Target, small ribosomal subunit protein bS6 from an Armatimonadota bacterium: MKGRAEVSYRLVLLAPGAPRGRRPQGGNMTETQLRAYEALFIVPANADDASIKTMLEKHTKFIEEQGGKVEKAEKWEKRKLAYPIRGHSEGNYCLILFDAPAHVPAELTRIFRISDDIIRGRVYLREK

Starting design, a 91-residue helical minibinder: QEHELFAEIANDMYMLRLRFKRYYGESGATELFLDEFSSMYELVKNYDEKLKKLFKKFYNELEKVENDPDKFLKILEEFIEELKKEAKKRQ

Here is the predicted structure of the unmutated complex.
């Protein structure tokens, strides 16, 4: 992780697009190289299946518009949260497996953060 | 807002634990998890002394059992529970 000012605090944890894990340094990854990622996001427990399907399709389309390829996009299961978020104690966990250029994880994380329909969302590197 | 930091990390660790359970048995799953764990530690180690100590303690415990996924998952649950306790204490 590139050094942020040491006074940077909770925004660093919530910053969209920060790479997690060791920085890849066989040169930086470029937009033309696809890497495998996983998006895991949580929608309210009372969301119906049609709404969830629409959200999965929306994010799939975004990934594809950015030059990515979606392998799987599905509602996984309803589960508790470790700690309640905005009054939610459980939610529908949704999974998207995809390949994409390196800028896409940050953009997708930001989309998750600003979406009223999403309690929490993260994008992880899937393979090294 | 100290409780928010601990709660956010607890929710993130819970998501990472769910990921690990899905990929358990696949090559590199533990390495990817420990890389994410270490990155979170590096981001937060200077924000709260208790959080720094918890991360160091649990990283050492996880590393000792990296070849035992049942113990690995149990230790992750213990870490998450400690984070939740701290969040509640600071509300």
């Amino acid at each position: 992780m590139k050094g942020r000012a040491e006074v940077s605090y909770r925004l660093v944890l919530l910053a969209p697009g920060a790479p997690r894990g060791r920085r890849p340094q066989g040169g930086n990854m470029t937009e033309t190289q696809l890497r495998a990622y996983e998006a895991l996001f949580i929608v309210p427990a009372n969301a119906d299946d049609a709404s969830i399907k629409t959200m999965l399709e929306k994010h799939t389309k975004f990934i594809e518009e950015q030059g990515g390829k979606v392998e799987k996009a599905e509602k996984w299961e309803k589960r508790k949260l470790a700690y309640p978020i905005r009054g939610h104690s459980e939610g529908n966990y949704c999974l998207i497996l995809f390949d994409a250029p390196a800028h896409v994880p940050a953009e997708l994380t930001r989309i998750f953060r600003i979406s009223d329909d999403i309690i929490r969302g993260r994008v992880y590197l899937r393979e090294k | 807002q100290e409780h928010e930091l601990f709660a956010e990390i607890a929710n993130d660790m819970y998501m990472l634990r769910l990921r690990f359970k899905r990929y358990y048995g696949e090559s590199g799953a533990t390495e990817l998890f420990l890389d994410e764990f270490s990155s979170m530690y590096e981001l937060v180690k200077n924000y709260d002394e208790k959080l720094k100590k918890l991360f160091k303690k649990f990283y050492n415990e996880l590393e000792k059992v990296e070849n035992d996924p049942d113990k690995f998952l149990k230790i992750l649950e213990e870490f998450i529970e400690e984070l939740k306790k701290e969040a509640k204490k600071r509300q």

The binder lays its first helix across the target's strands and a neighbouring loop. Binder E8 and D12 face the positively charged target residues R120 and R122, while binder N11 hydrogen-bonds to the loop backbone at A82 and Y83. Further along, binder M15 rests on target L40, and binder R19, R22 and Y23 gather around target E38. All structures and binding effects here are computed rather than measured, so they may be mistaken.

In which direction, if any, does L43F/K56E move binding? Upward: predicted binding improves. In helix 2, L43 touches only target V12, whereas the larger phenylalanine also reaches S8, Y9 and L13 as the pose shifts. Position 56, in helix 3, makes no lasting contact before or after. Broader packing is the likelier cause, though neither mutation is tested alone. This candidate becomes the parent sequence.

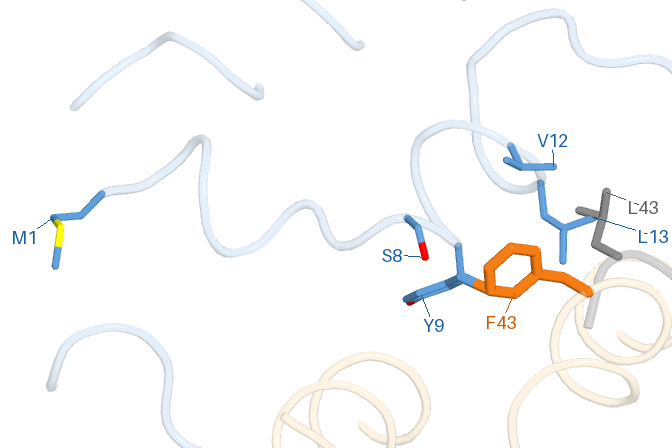
L43F near target S8, Y9, V12 and L13, with the old side chain gray, the new one orange and target residues blue. The close-ups each come from a single predicted structure, whose polar contacts are dashed; some don't hold up in repeat predictions, and the text doesn't count them.

Would dropping E8H from the panel mean missing a better binder? No, drop it; predicted binding falls sharply. In the parent sequence, this helix 1 glutamate forms salt bridges with target R10 and R120. Histidine, largely uncharged, manages only a hydrogen bond to R120. The binder also shifts and its R22 loses the salt bridge to target E38, so the damage may extend along the helix.

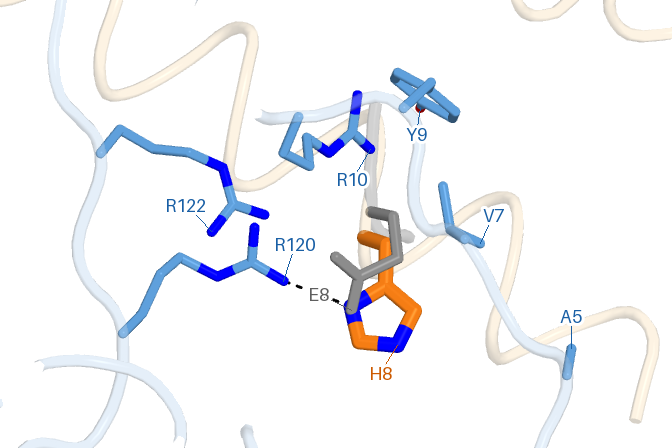
E8H beside target R10, R120 and R122.

Gain, loss or no change from K84Y? A large predicted loss. The helix 4 lysine lies against target A82 and hydrogen-bonds to its backbone. A rigid aromatic ring may fit this loop poorly, but the candidate has no reliable placement on the target, so its contacts are unknown.

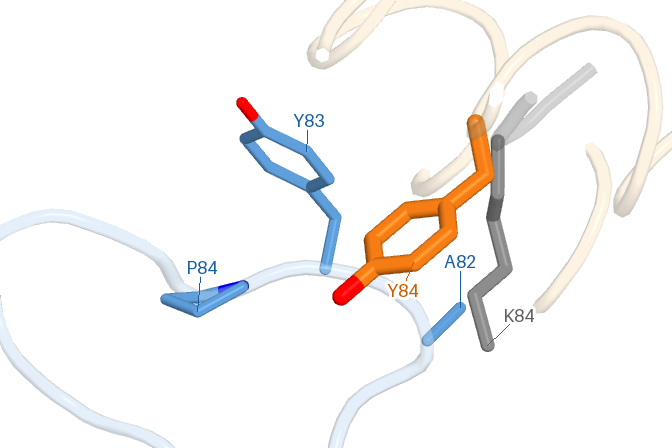
K84Y beside target A82, Y83 and P84.

True or false: D12E strengthens binding? False; modelled binding gets weaker. Glutamate keeps the salt bridges from helix 1 to target R120 and R122, but loses the aspartate's hydrogen bond to target Y9. The pose moves, taking binder E36 off target Y124 and binder F43 off target V12. Side-chain length apparently matters even when charge is preserved.

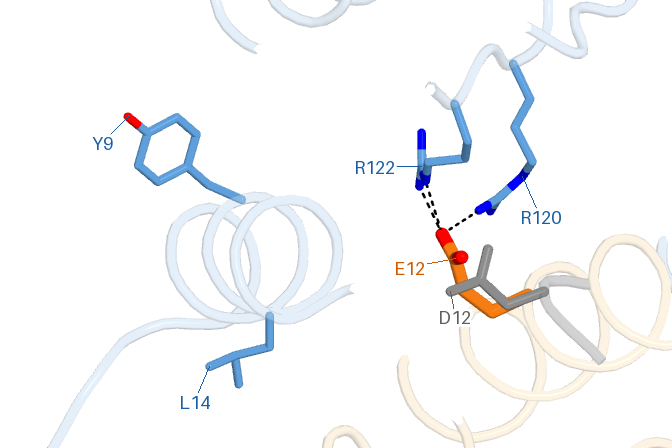
D12E with target Y9, R120 and R122.

Which way does binding go with E4G/E8P/M40R? Steeply downward in the prediction, with no dependable pose. Binder E4 has no stable contact and M40 only grazes target L13, but E8 pairs with target R10 and R120. Losing that pairing, and putting helix-disrupting glycine and proline into helix 1, could both contribute.

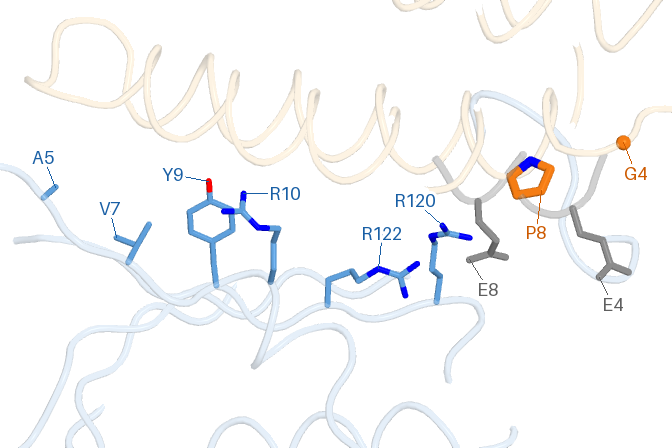
E8P and E4G near target Y9, R10, R120 and R122.

If we set Y23I aside, do we miss a better binder? Yes, keep it; it is predicted to bind better. The helix 1 tyrosine hydrogen-bonds to target E38 and lies against E38 and R126, while isoleucine makes no persistent contact with the target. The contacts do not explain this gain. Y23I joins the parent sequence.

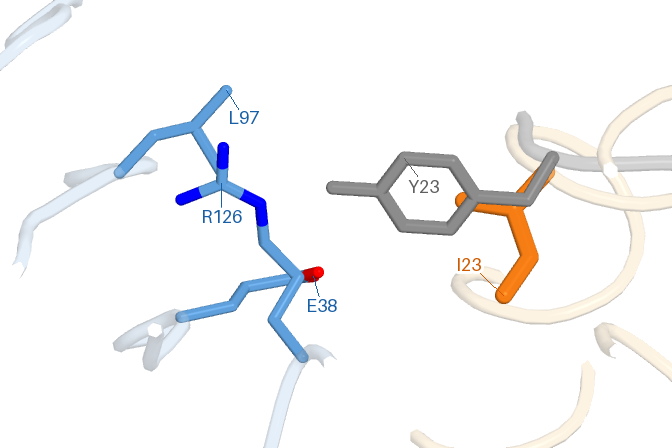
Y23I near target E38, L97 and R126.

Does R19M/K53M bring a gain, a loss or no change? A large computed loss. Binder R19 forms a salt bridge with target E38 and a hydrogen bond to the backbone of L125. Methionine still touches target E38 and Y124 but supplies neither polar bond, and binder E36 leaves Y124. Position 53, in helix 3, has no steady contact either way, which points toward position 19 without proving it responsible.

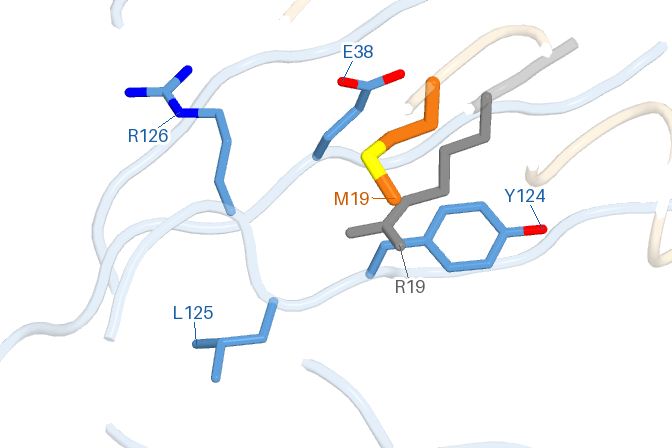
R19M with target E38, Y124 and L125.

Is it true that R19Q/E36N/F43E strengthens binding? True, predicted binding improves. Glutamine 19 replaces the salt bridge to target E38 with a hydrogen bond and keeps the bond to the L125 backbone. In helix 2, asparagine 36 stays on target Y124 and adds packing and a backbone hydrogen bond at L125. Glutamate 43 exchanges packing on target Y9 and V12 for a salt bridge with R122.

The pose shifts, and binder N11 now nestles against target L81 and A82 instead of Y83 and R120. The new polar groups seem well matched to the target's backbone and arginine, but the credit belongs to the set. All three mutations enter the parent sequence.

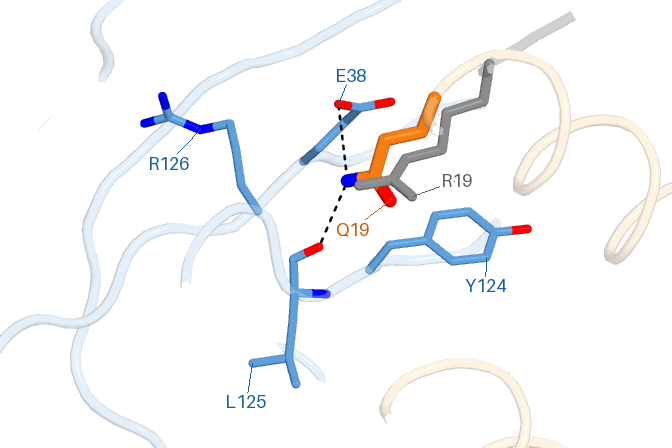
R19Q with target E38, Y124 and L125.

For Q19N/Y41M/K84W, what is the direction of any change? Downward: modelled binding deteriorates greatly. The shorter asparagine still bonds to target E38 but no longer reaches the L125 backbone. Methionine 41, in helix 2, gives up the tyrosine's packing on target A18 and P19. Tryptophan 84 retains target Y83 but loses A82. With the pose also shifting, no single loss can take the blame.

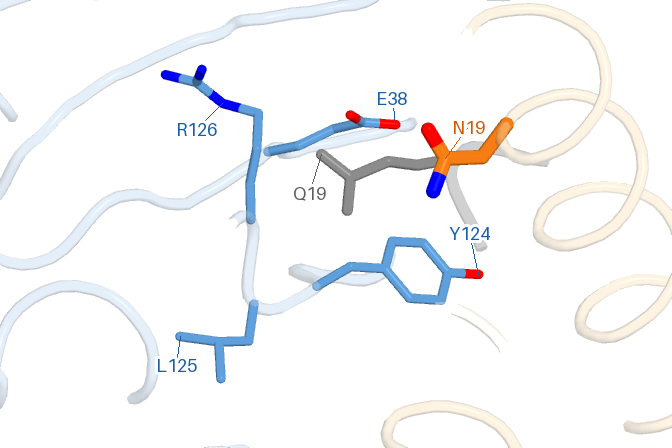
Q19N with target E38, Y124 and L125.

Would leaving out D12N/R22I cost us a better binder? No; predicted binding declines severely, and no trustworthy pose emerges. In the parent sequence, D12 pairs with target R120 and R122, while binder R22 pairs with target E38 and leans on W76. Neutralizing both probably removes electrostatic anchors at separate points along helix 1.

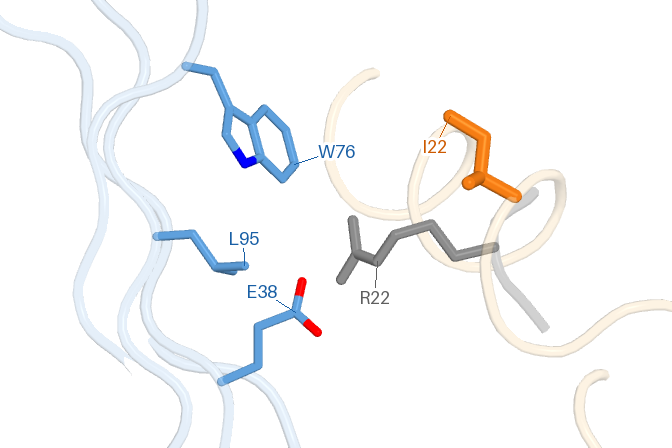
R22I near target E38, W76 and L95, with the candidate laid onto the earlier design's pose.

Gain, loss or no change from E8R/K84R? Essentially no predicted change. Arginine 8 still touches target R120, but like charges now replace the salt bridge. Arginine 84 keeps the packing on target A82 and Y83 and adds a hydrogen bond to the A82 backbone, while binder K88 loses its bond to Y83 in the shifted pose. The effects may cancel, or position 8 may matter less in this parent sequence. Neither mutation is kept.

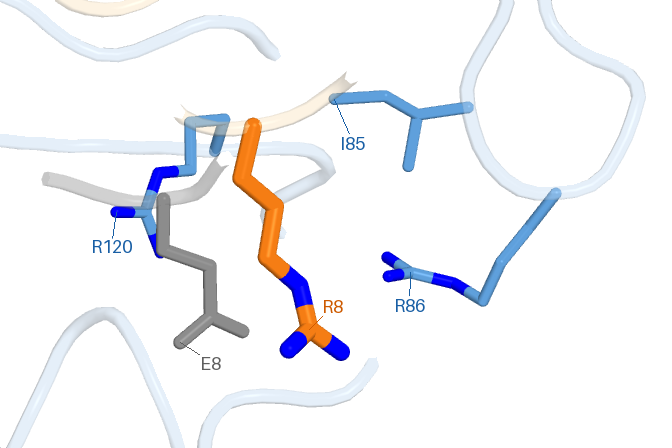
E8R near target I85, R86 and R120.

True or false: D12F/Q19F tightens binding? False; computed binding is far weaker, and the binder cannot be placed reliably. Phenylalanine can reproduce neither D12's salt bridges to target R120 and R122 nor Q19's hydrogen bonds to target E38 and L125. Bulky nonpolar rings presumably suit these polar surroundings badly.

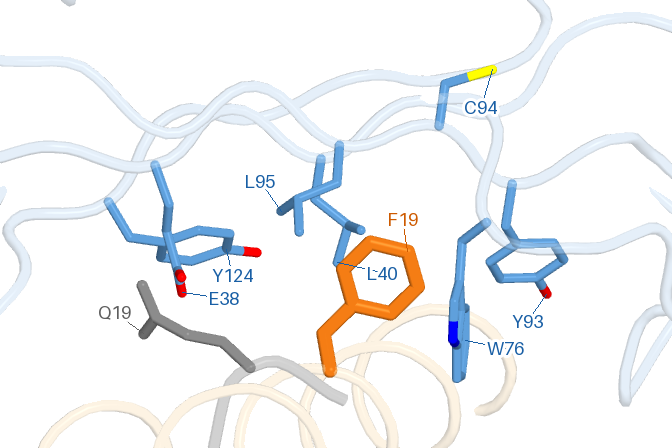
Q19F among target E38, L40, W76, L95 and Y124.

Does K88G move binding up or down? Neither, to any clear degree, in the prediction. Glycine removes this helix 4 residue's packing on target Y83 but preserves the backbone hydrogen bond. Binder Q91 also loses its bond to Y83. These contacts appear dispensable, and the parent sequence stays as it is.

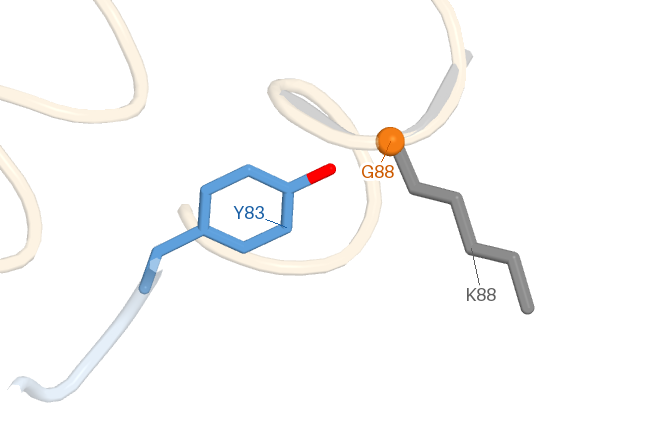
K88G beside target Y83, with the old binder laid onto the new pose.

Suppose we discard I9V/D12R: have we missed a better binder? No; expected binding drops sharply. Binder I9 merely brushes target R120, and valine makes no regular contact. Arginine 12 keeps the backbone hydrogen bond to target Y124, but loses the salt bridges and brings positive charge beside target R122. The pose shifts and binder M40 leaves R122. Charge reversal is the more plausible cause.

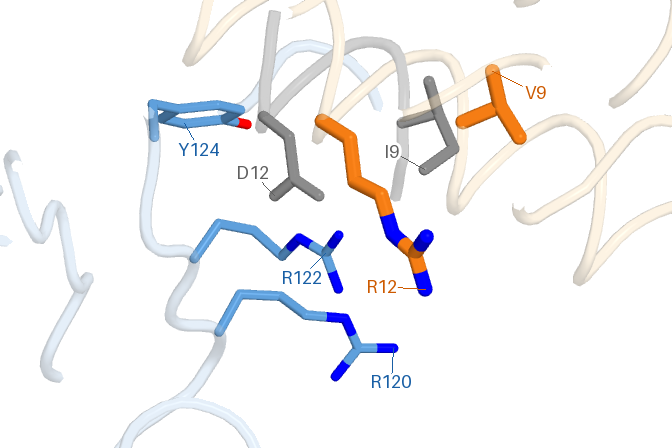
D12R and I9V with target R120, R122 and Y124.

Is D12E/R22F/F37L a gain, a loss or neither? A heavy predicted loss, without a credible pose. D12E is already unfavourable alone in an earlier parent sequence, and phenylalanine 22 cannot form the arginine's salt bridge to target E38. Binder F37, in helix 2, only skims target P19, although its replacement could affect the binder's own fold.

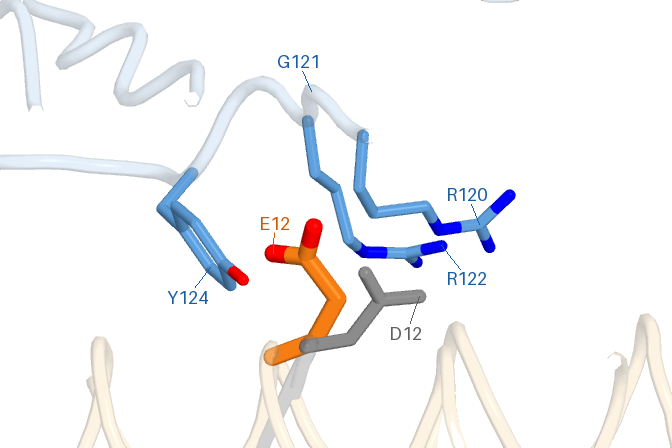
D12E near target R120, R122 and Y124, with the candidate laid onto the earlier design's pose.

D12Y strengthens binding: true or false? False; predicted binding is much weaker, and the binder's placement is uncertain. Here position 12 changes alone. Tyrosine adds bulk and removes the charge that pairs with target R120 and R122, supporting the inference that this spot needs a small acid.

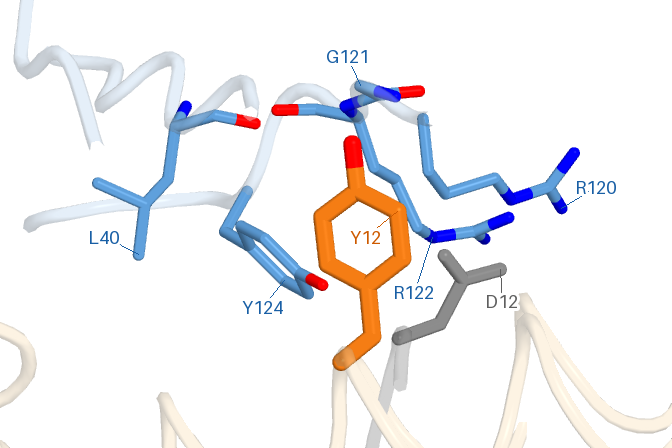
D12Y near target R120, R122 and Y124, with the candidate laid onto the earlier design's pose.

Which way, if either, does I9E take binding? There is no clear computed change. Both side chains make only glancing contact from helix 1 to target R120, and the glutamate forms no salt bridge. Simply putting an acid near an arginine seems insufficient. The parent sequence retains I9.

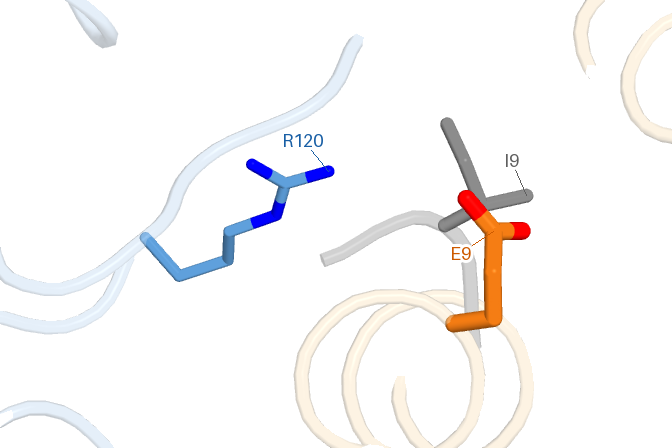
I9E beside target R120.

Would we overlook a better binder by dropping Q91I? No, it is expected to bind about the same and is not adopted. The binder's terminal glutamine hydrogen-bonds to target Y83, which isoleucine scarcely touches. A bond from a probably mobile chain end may be worth little.

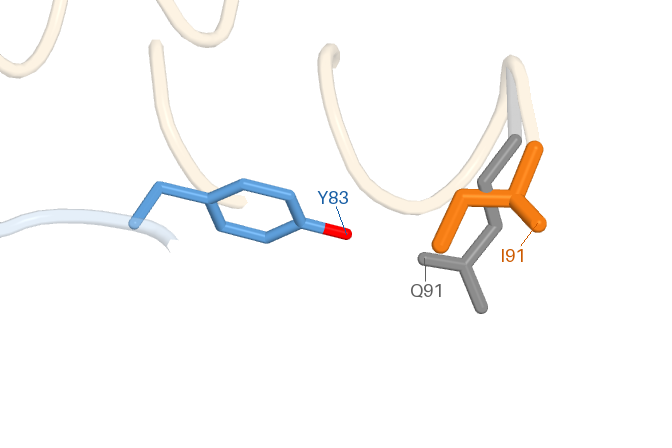
Q91I beside target Y83, with the old binder laid onto the new pose.

Gain, loss or no change from Q19R/Y41P? A large modelled loss. Arginine 19 restores the salt bridge to target E38 and keeps the L125 backbone bond. Proline 41 loses the packing on target A18 and P19, and in the altered pose binder N11 no longer lies against target L81 and A82. Since earlier parent sequences accommodate R19, proline in helix 2 is the stronger suspect, though it is not tested alone.

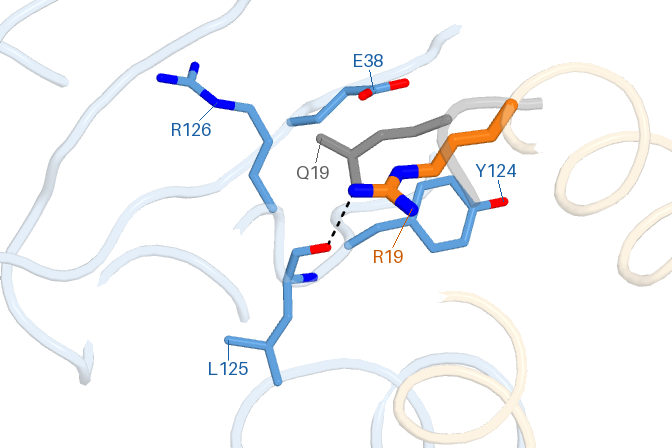
Q19R with target E38, Y124 and L125.

The best design overall carries R19Q/Y23I/E36N/L43E/K56E. It is predicted to bind far better than the start, with a confidently modelled interface.

Its sequence is: QEHELFAEIANDMYMLRLQFKRIYGESGATELFLDNFSSMYEEVKNYDEKLKKLFEKFYNELEKVENDPDKFLKILEEFIEELKKEAKKRQ

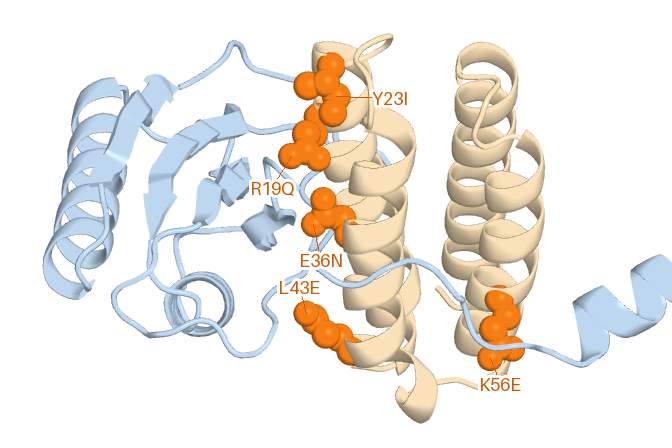
The whole final complex, with the target pale blue, the binder pale orange and side chains that differ from the start as orange spheres.

What, then, does this target want from a binder? The predictions favor a helix held by well-matched polar groups. Aspartate at binder position 12, facing target R120 and R122, is the clearest preference, since every candidate replacing it fares worse. Acids at positions 8 and 43 engage the same arginines, though the evidence that they are required is weaker. Position 19 appears to need a polar side chain long enough to reach both target E38 and the L125 backbone, as glutamine and arginine do. Binder R22 also pairs with target E38, and binder N36 bonds to L125.

Around these anchors, the favored model has binder M15, L16 and L18 covering target L40, I42, Y124 and Y93, and binder N11 bonding to the loop backbone, although none of these positions is varied. Binder Y41 rests on target A18 and P19. A flexible lysine or arginine at position 84 suits target A82 and Y83, and isoleucine is preferred to tyrosine at 23. Positions 9, 88 and 91 tolerate the mutations tried. The predictions disfavor candidates with extra length or lost negative charge at 12, histidine at 8, nonpolar residues at 19 or 22, aromatic rings at 84, or proline within the contacting helices, with the caution that several of these lessons rest on combined mutations.